Side-chain replacements in a minibinder against glyoxalase

The target is a glyoxalase from Pseudomonadota.

Target sequence: MMPSTVTPEFPAAGEFHLSLRVADLGRSTRFYSAFLGVSPKDSTARYSTFIVPHLRLNLVLLVNDRDEALDTYSLYHLGLGVAGKAEMLAAYHAAVAVGAEIVKPPRTTWRGIPLHELWLRDPTGYLIEVYARLTDEELAEMPADKEPVFLLDGQTEQSEHQTKEIDHVDPELHDARSGNRST

Starting binder sequence: GKTAEEAFRIFFKRLNKIAQESKSAEEFKESGEQFMKDFGENEDSKGVFKKYKGYFLNFFKVVLEMKKDEEQ

Predicted starting complex, target first:
Amino acid sequence: MMPSTVTPEFPAAGEFHLSLRVADLGRSTRFYSAFLGVSPKDSTARYSTFIVPHLRLNLVLLVNDRDEALDTYSLYHLGLGVAGKAEMLAAYHAAVAVGAEIVKPPRTTWRGIPLHELWLRDPTGYLIEVYARLTDEELAEMPADKEPVFLLDGQTEQSEHQTKEIDHVDPELHDARSGNRST
Amino acid sequence: GKTAEEAFRIFFKRLNKIAQESKSAEEFKESGEQFMKDFGENEDSKGVFKKYKGYFLNFFKVVLEMKKDEEQ
Repeated sequence: MMPSTVTPEFPAAGEFHLSLRVADLGRSTRFYSAFLGVSPKDSTARYSTFIVPHLRLNLVLLVNDRDEALDTYSLYHLGLGVAGKAEMLAAYHAAVAVGAEIVKPPRTTWRGIPLHELWLRDPTGYLIEVYARLTDEELAEMPADKEPVFLLDGQTEQSEHQTKEIDHVDPELHDARSGNRST
Repeated sequence: GKTAEEAFRIFFKRLNKIAQESKSAEEFKESGEQFMKDFGENEDSKGVFKKYKGYFLNFFKVVLEMKKDEEQ
């Protein structure tokens, strides 16, 4: 469920806090505001804070004040679990509208733990997976060949193009999450 | 009613088109505000608009600020 119009308070116990240095605070603040569907709780020339109770997330974006290249490979990706397919697709539309790079377009995957998923990069280049578990009704739609099903019209051609352009996204990630290491 | 998926798809598609077609931030603001009023009154989308109003308004605000920045 998307948040209401009120500004959230700081998270209670059990919430995850993440701080990221970013290449352009203004761009990243606009991106995450649209992408997460919340205004920053605090925004200064040096940082922006996002309190996102429905994701149990306290995210801080910080200027890169050491004039060093940001290593976005070491943080392999951020995983944001959302309530369902609709919320994942809303995140897709918001991200595209503010210029995000789509790495894998919205699709349903069936191997391991079935998920609706979307992969994109934020303005700094951090890789983000947005995912949702399937409902029982959605699980009943599993194809016999268990091939991914793309969720947007015309995505087959775009998906092939994007897959070729992002050949470094690690396909073993799904296996590690599902425990498929024995094969 | 319409599913939230359809309502989100319609909202973002139309607002993106309005942003692309608007020649200024002021034109985008006027057209976008009218669209959001119509979307919130439409029988097929008013329930989703009410439920996710903060999300929709926040997104509109972000796009408006981007349009203003482009005019500098």

Every structure here is a computed model, and every binding outcome is a prediction, not a measurement.

What happens when the starting binder receives F8→L + V63→L?

Prediction: computed binding goes up sharply, and this variant becomes the baseline. In the binder's first helix, F8 lies against target A86 and A90, while the smaller leucine keeps only A86. Position 63, in the third helix, has no lasting target contact in either form. Binder Y55 moves its hydrogen bonding from the backbone of target A90 to that of A34 and F35. The helices may seat better, but neither replacement can be credited alone.

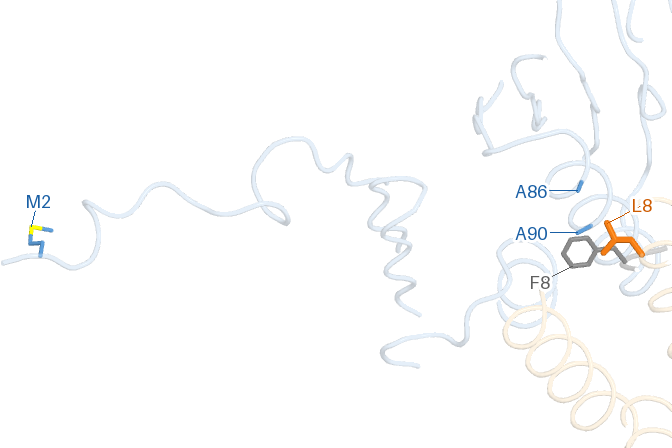
F8→L near target M2, A86 and A90, with the old side chain gray, the new one orange and target residues blue. In every panel, a dashed line is a polar contact in that particular model; the text follows the consensus of the predictions, so the two can differ.

How does the baseline respond to two tyrosines in the first helix, E5→Y + L8→Y?

Prediction: the pair is expected to hurt badly. Binder E5 forms a salt bridge with target K85 and touches L89, while L8 meets A86. The variant cannot be placed reliably on the target, so its contacts are unknown. Lost charge pairing and crowding by the rings are both plausible.

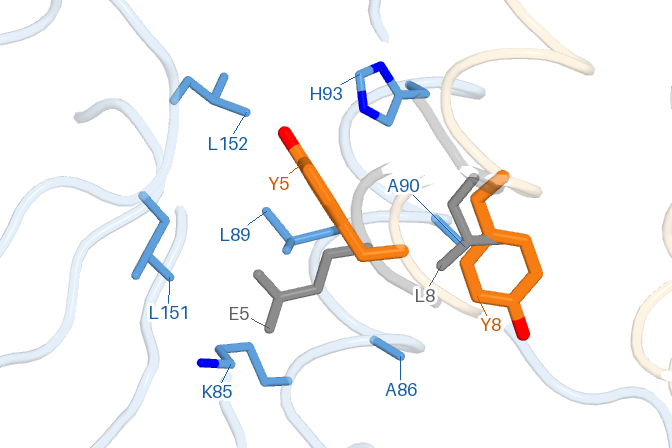
E5→Y + L8→Y among target K85, A86, L89, A90 and H93.

What about E5→Y + F12→V?

Prediction: this ranks far lower, again without a dependable bound arrangement. In the baseline, F12 of the first helix covers target A90, H93 and A94. Alanines leave a shallow surface that suits a broad ring, and valine may be too short to cover it. The acid that pairs with target K85 is also gone.

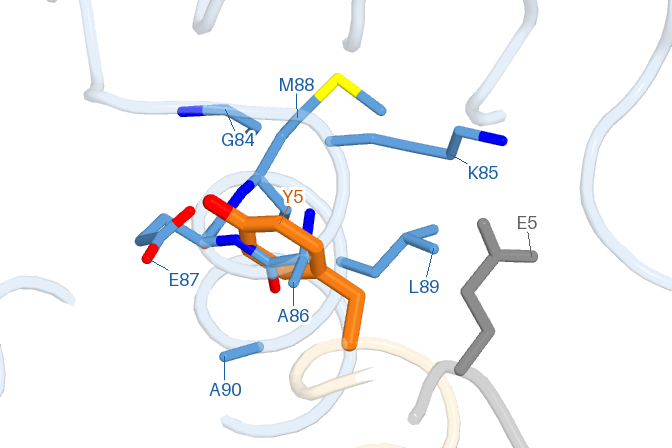
E5→Y near target K85, A86 and L89, with the variant laid onto the earlier design's pose.

Suppose two asparagines become leucines, N16→L + N58→L. What follows?

Prediction: computed binding goes down. Binder position 16 touches target A97 either way. N58, in the third helix, hydrogen-bonds to target S33 and S39, including their backbones. Leucine still rests against target G37 and V38 and touches S33, but its side chain cannot make those bonds, which probably contributes to the loss.

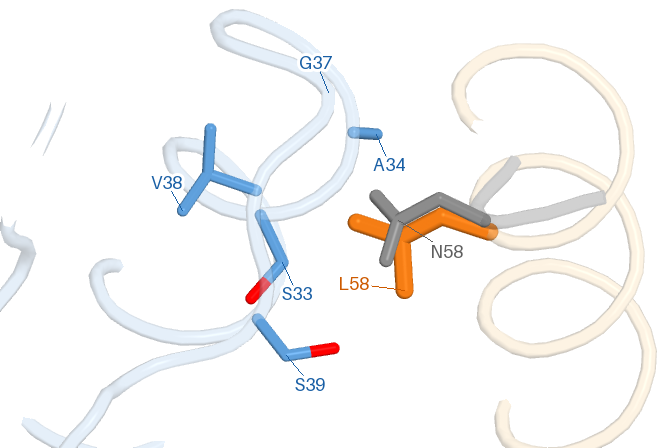
N58→L beside target S33, G37, V38 and S39.

Where does R9→E + Y52→F rank?

Prediction: it ranks higher and becomes the baseline. Binder position 9 touches target H93 with either charge. In the third helix, Y52 gives up its hydrogen bond to target E87, and phenylalanine lies across A86, E87 and A90. Binder K51 now forms a salt bridge with E87. A nonpolar ring may suit the alanines while lysine satisfies the acid, though the charge reversal at 9 could also contribute.

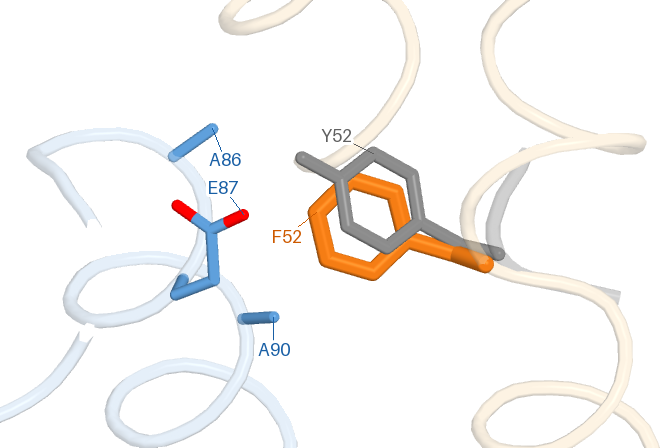
Y52→F beside target A86, E87 and A90.

What do the polar side chains of L8→D + F12→N do?

Prediction: they are expected to be very damaging, and the model finds no convincing placement. Binder L8 and F12 together cover target A86, A90, H93 and A94. Burying an acid and an amide on this largely nonpolar surface would probably strip them of water with little in return.

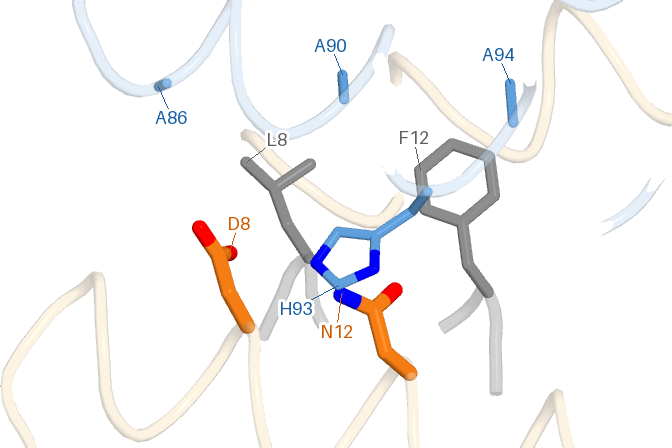
L8→D + F12→N near target A86, A90, H93 and A94, with the variant laid onto the earlier design's pose.

How does F12→T + N58→L fare?

Prediction: computed binding falls steeply, and the binder's position is uncertain. The pair removes both the ring over target H93 and the amide that bonds to target S33 and S39. The earlier round containing N58→L costs less, which hints that losing F12 adds harm, although the baselines differ.

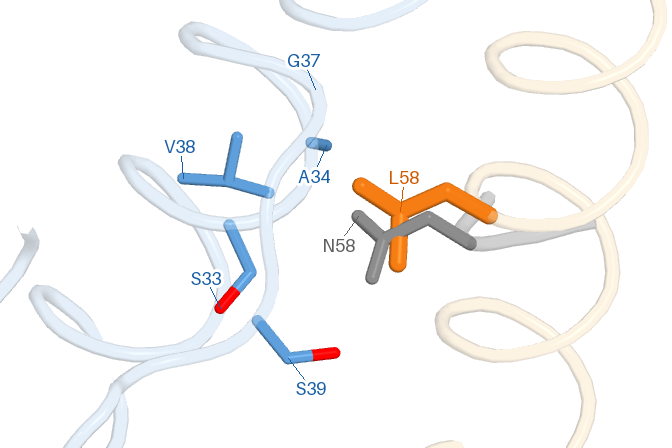
N58→L with target S33, A34, G37, V38 and S39.

What if two acids become alanines, E5→A + D69→A?

Prediction: the pair is tolerated, ranking about level, and the baseline stays. Binder A5 loses the salt bridge to target K85 and only grazes L89. D69, late in the third helix, merely brushes target R30, and alanine makes no lasting contact. Neither acid seems essential, so the lost bridge alone is unlikely to explain the rounds containing E5→Y.

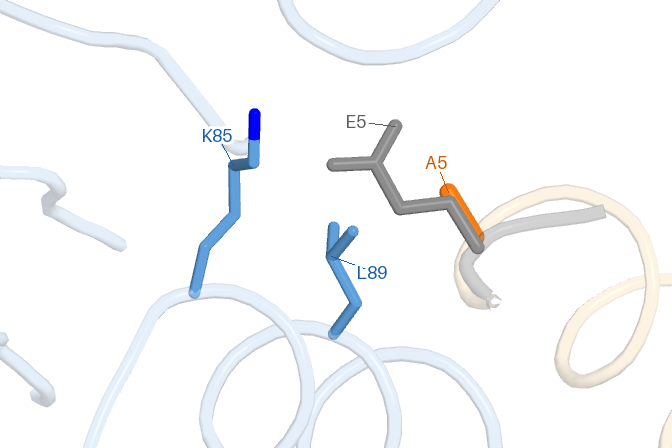
E5→A beside target K85 and L89.

Which way does E9→A + M66→E move the design?

Prediction: it ranks much lower. Binder A9 hardly reaches target H93, and E66, in the third helix, loses methionine's contact with target R30. Glutamate might seem a natural partner for arginine, yet no steady salt bridge appears. Binder Y55 also loses its bonds to the backbone of target A34 and F35. The harm cannot be assigned to either replacement alone.

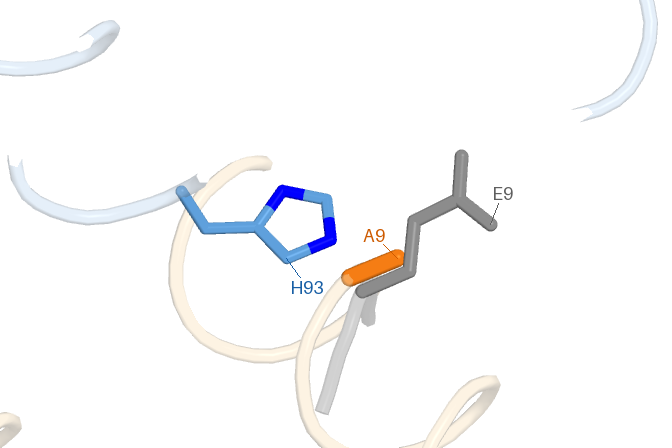
E9→A beside target H93.

What is the effect of L8→P + V62→A?

Prediction: the pair is expected to hurt greatly. Where binder L8 meets target A86 and A90, proline only skims A90, and its missing backbone NH may disturb the first helix. In the third helix, A62 keeps valine's contact with target A34 but loses S33. Both helices may therefore fit less closely.

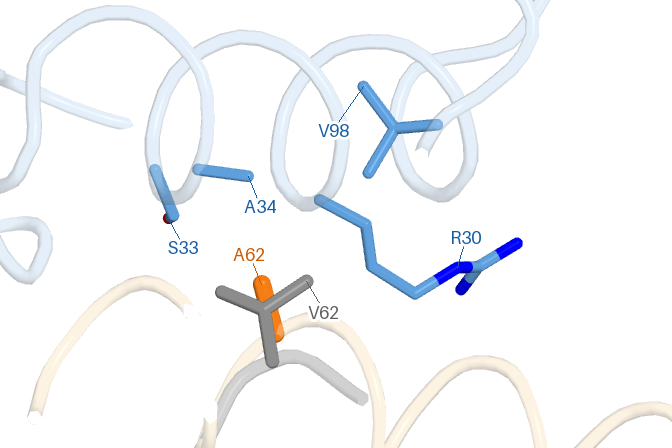
V62→A among target R30, S33, A34 and V98.

How does F12→Y + N58→A compare with the baseline?

Prediction: it ranks lower. Binder Y12 keeps a ring against target H93 and A94 but leaves A90. A58 stays beside target G37 and V38 without asparagine's bonds to the serines. Keeping a six-membered ring may explain why this loss is milder than with F12→T + N58→L.

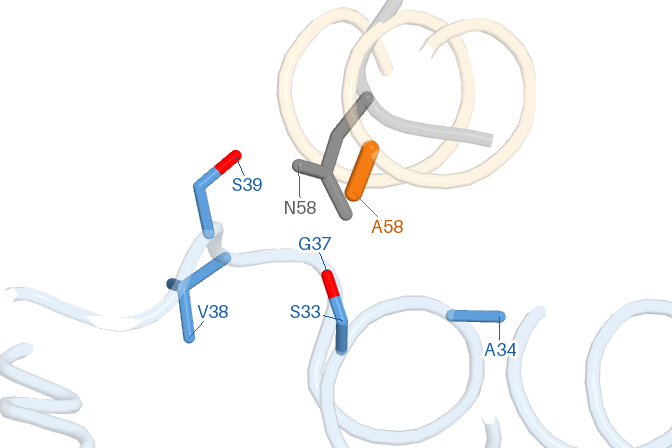
N58→A beside target S33, G37, V38 and S39.

And what of F12→H + K61→Q?

Prediction: computed binding drops a long way. The smaller, more polar histidine touches target H93 but neither A90 nor A94. In the third helix, K61 hydrogen-bonds to target S39, whereas glutamine finds no steady partner. The bridge from binder K51 to target E87 also disappears, so several losses may add up.

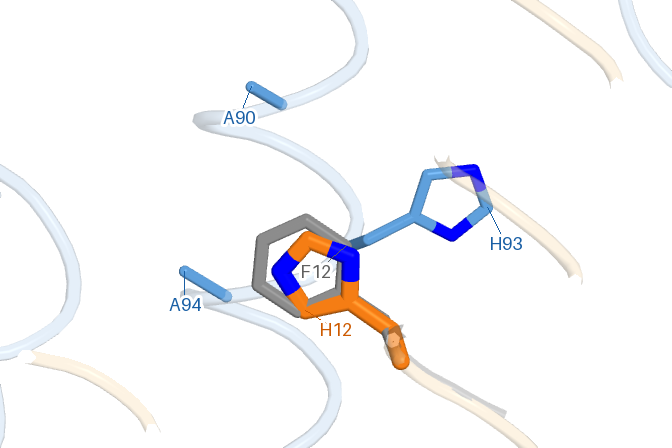
F12→H beside target A90, H93 and A94.

What comes of E5→A + Y55→K?

Prediction: this pair is expected to hurt. Binder Y55, in the third helix, lies against target L36, G37 and A90 and bonds to the backbone of A34 and F35. Lysine retains only A90. A5 again loses the bridge to target K85, but that replacement is tolerated alongside D69→A, making the missing tyrosine the likelier cause.

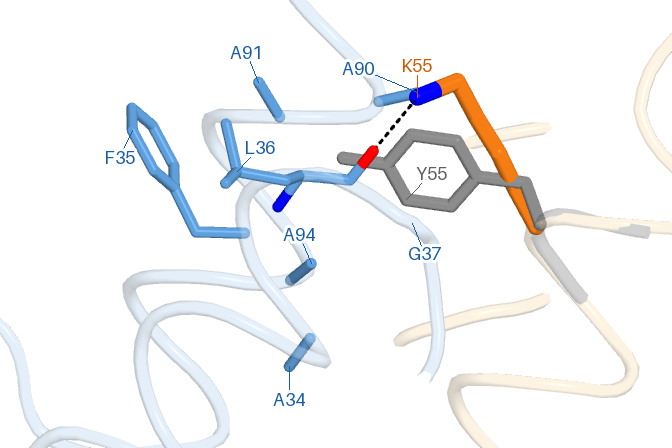
Y55→K among target A34, F35, L36, G37 and A90.

Where does E5→P + F12→W land?

Prediction: it ranks far below the baseline. Binder P5 keeps target L89 but loses K85. W12 touches target H93 and A94 and adds a hydrogen bond to the H93 backbone, but leaves A90. Meanwhile, binder V62 and M66 lose target S33 and R30, respectively. The larger ring or the proline may shift the binder at a cost the new bond cannot repay.

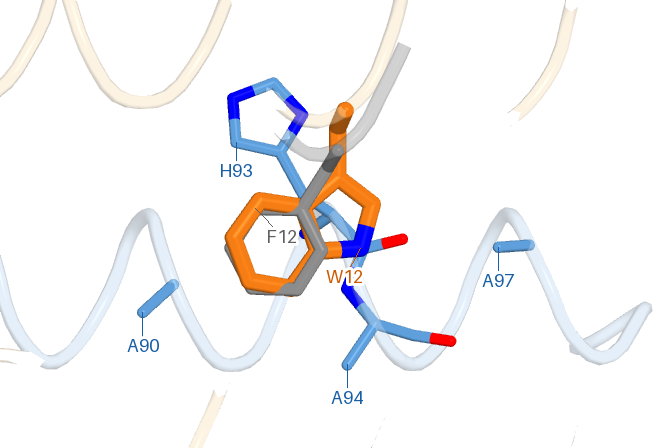
F12→W beside target A90, H93, A94 and A97.

What happens with N16→V + F59→T?

Prediction: the pair is expected to help, and it becomes the baseline. In the first helix, V16 settles against target A97, which asparagine only brushes. In the third, F59 rests on target A94 and A97, while threonine lightly touches these along with A34 and V98. Binder Y55 trades its backbone bonds for a hydrogen bond to target H54 and gains contact with F35 and A91. Removing the ring may let the interface resettle, though this round does not separate the replacements.

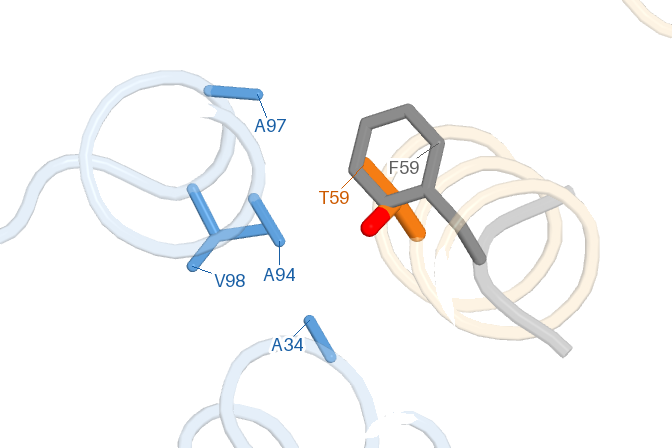
F59→T among target A34, A94, A97 and V98.

How does the design respond to E5→R + V16→A?

Prediction: computed binding is about unchanged, and the baseline stays. Binder R5 keeps target L89, leaves K85 and bonds to the backbone of L151, while A16 loses target A97. Either the effects offset each other or neither matters much.

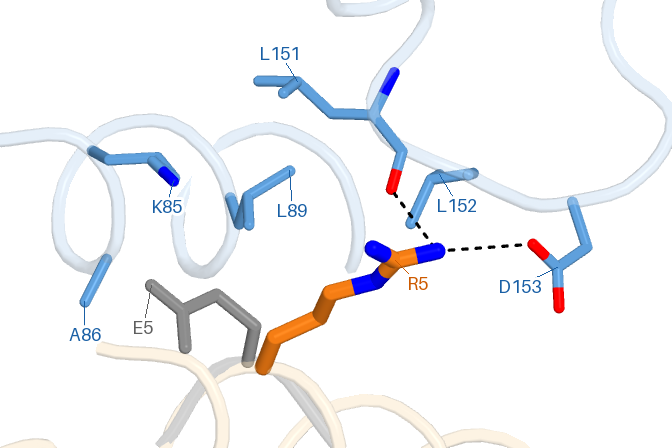
E5→R near target K85, L89, L151 and L152.

The best design overall carries F8→L + R9→E + N16→V + Y52→F + F59→T + V63→L, and its predicted binding ranks far above that of the start.

Final binder sequence: GKTAEEALEIFFKRLVKIAQESKSAEEFKESGEQFMKDFGENEDSKGVFKKFKGYFLNTFKVLLEMKKDEEQ

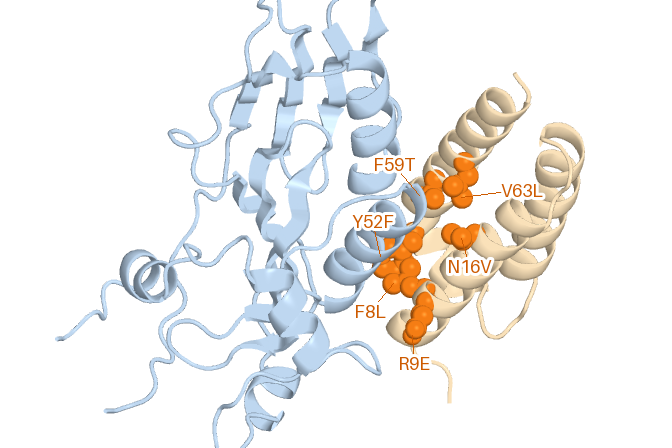
The whole final complex, with the target pale blue, the binder pale orange and side chains that differ from the start as orange spheres.

What, then, does this target want from a binder? Along its alanine-rich helix from A86 to A97, the predictions favor nonpolar side chains of fitting size: binder L8, F12 and F52, with the compact V16 and T59 nearby. Every variant that replaces F12 ranks lower, though each also carries another replacement. Toward target residues 33 to 39, the predictions favor side chains that combine close contact with hydrogen bonding: binder Y55, which also reaches target H54, and N58, which pairs with target S33 and S39.

At the edges, the final model pairs binder K51 with target E87, and binder E65 and D69 with target R30, although the charges at binder 5 and 69 appear dispensable. The predictions disfavor variants with small, polar or oversized residues at binder 12, with tyrosine, aspartate or proline at 8, with lysine at 55, or without the amide at 58. With less certainty about each position's share, they also favor keeping binder V62 and M66.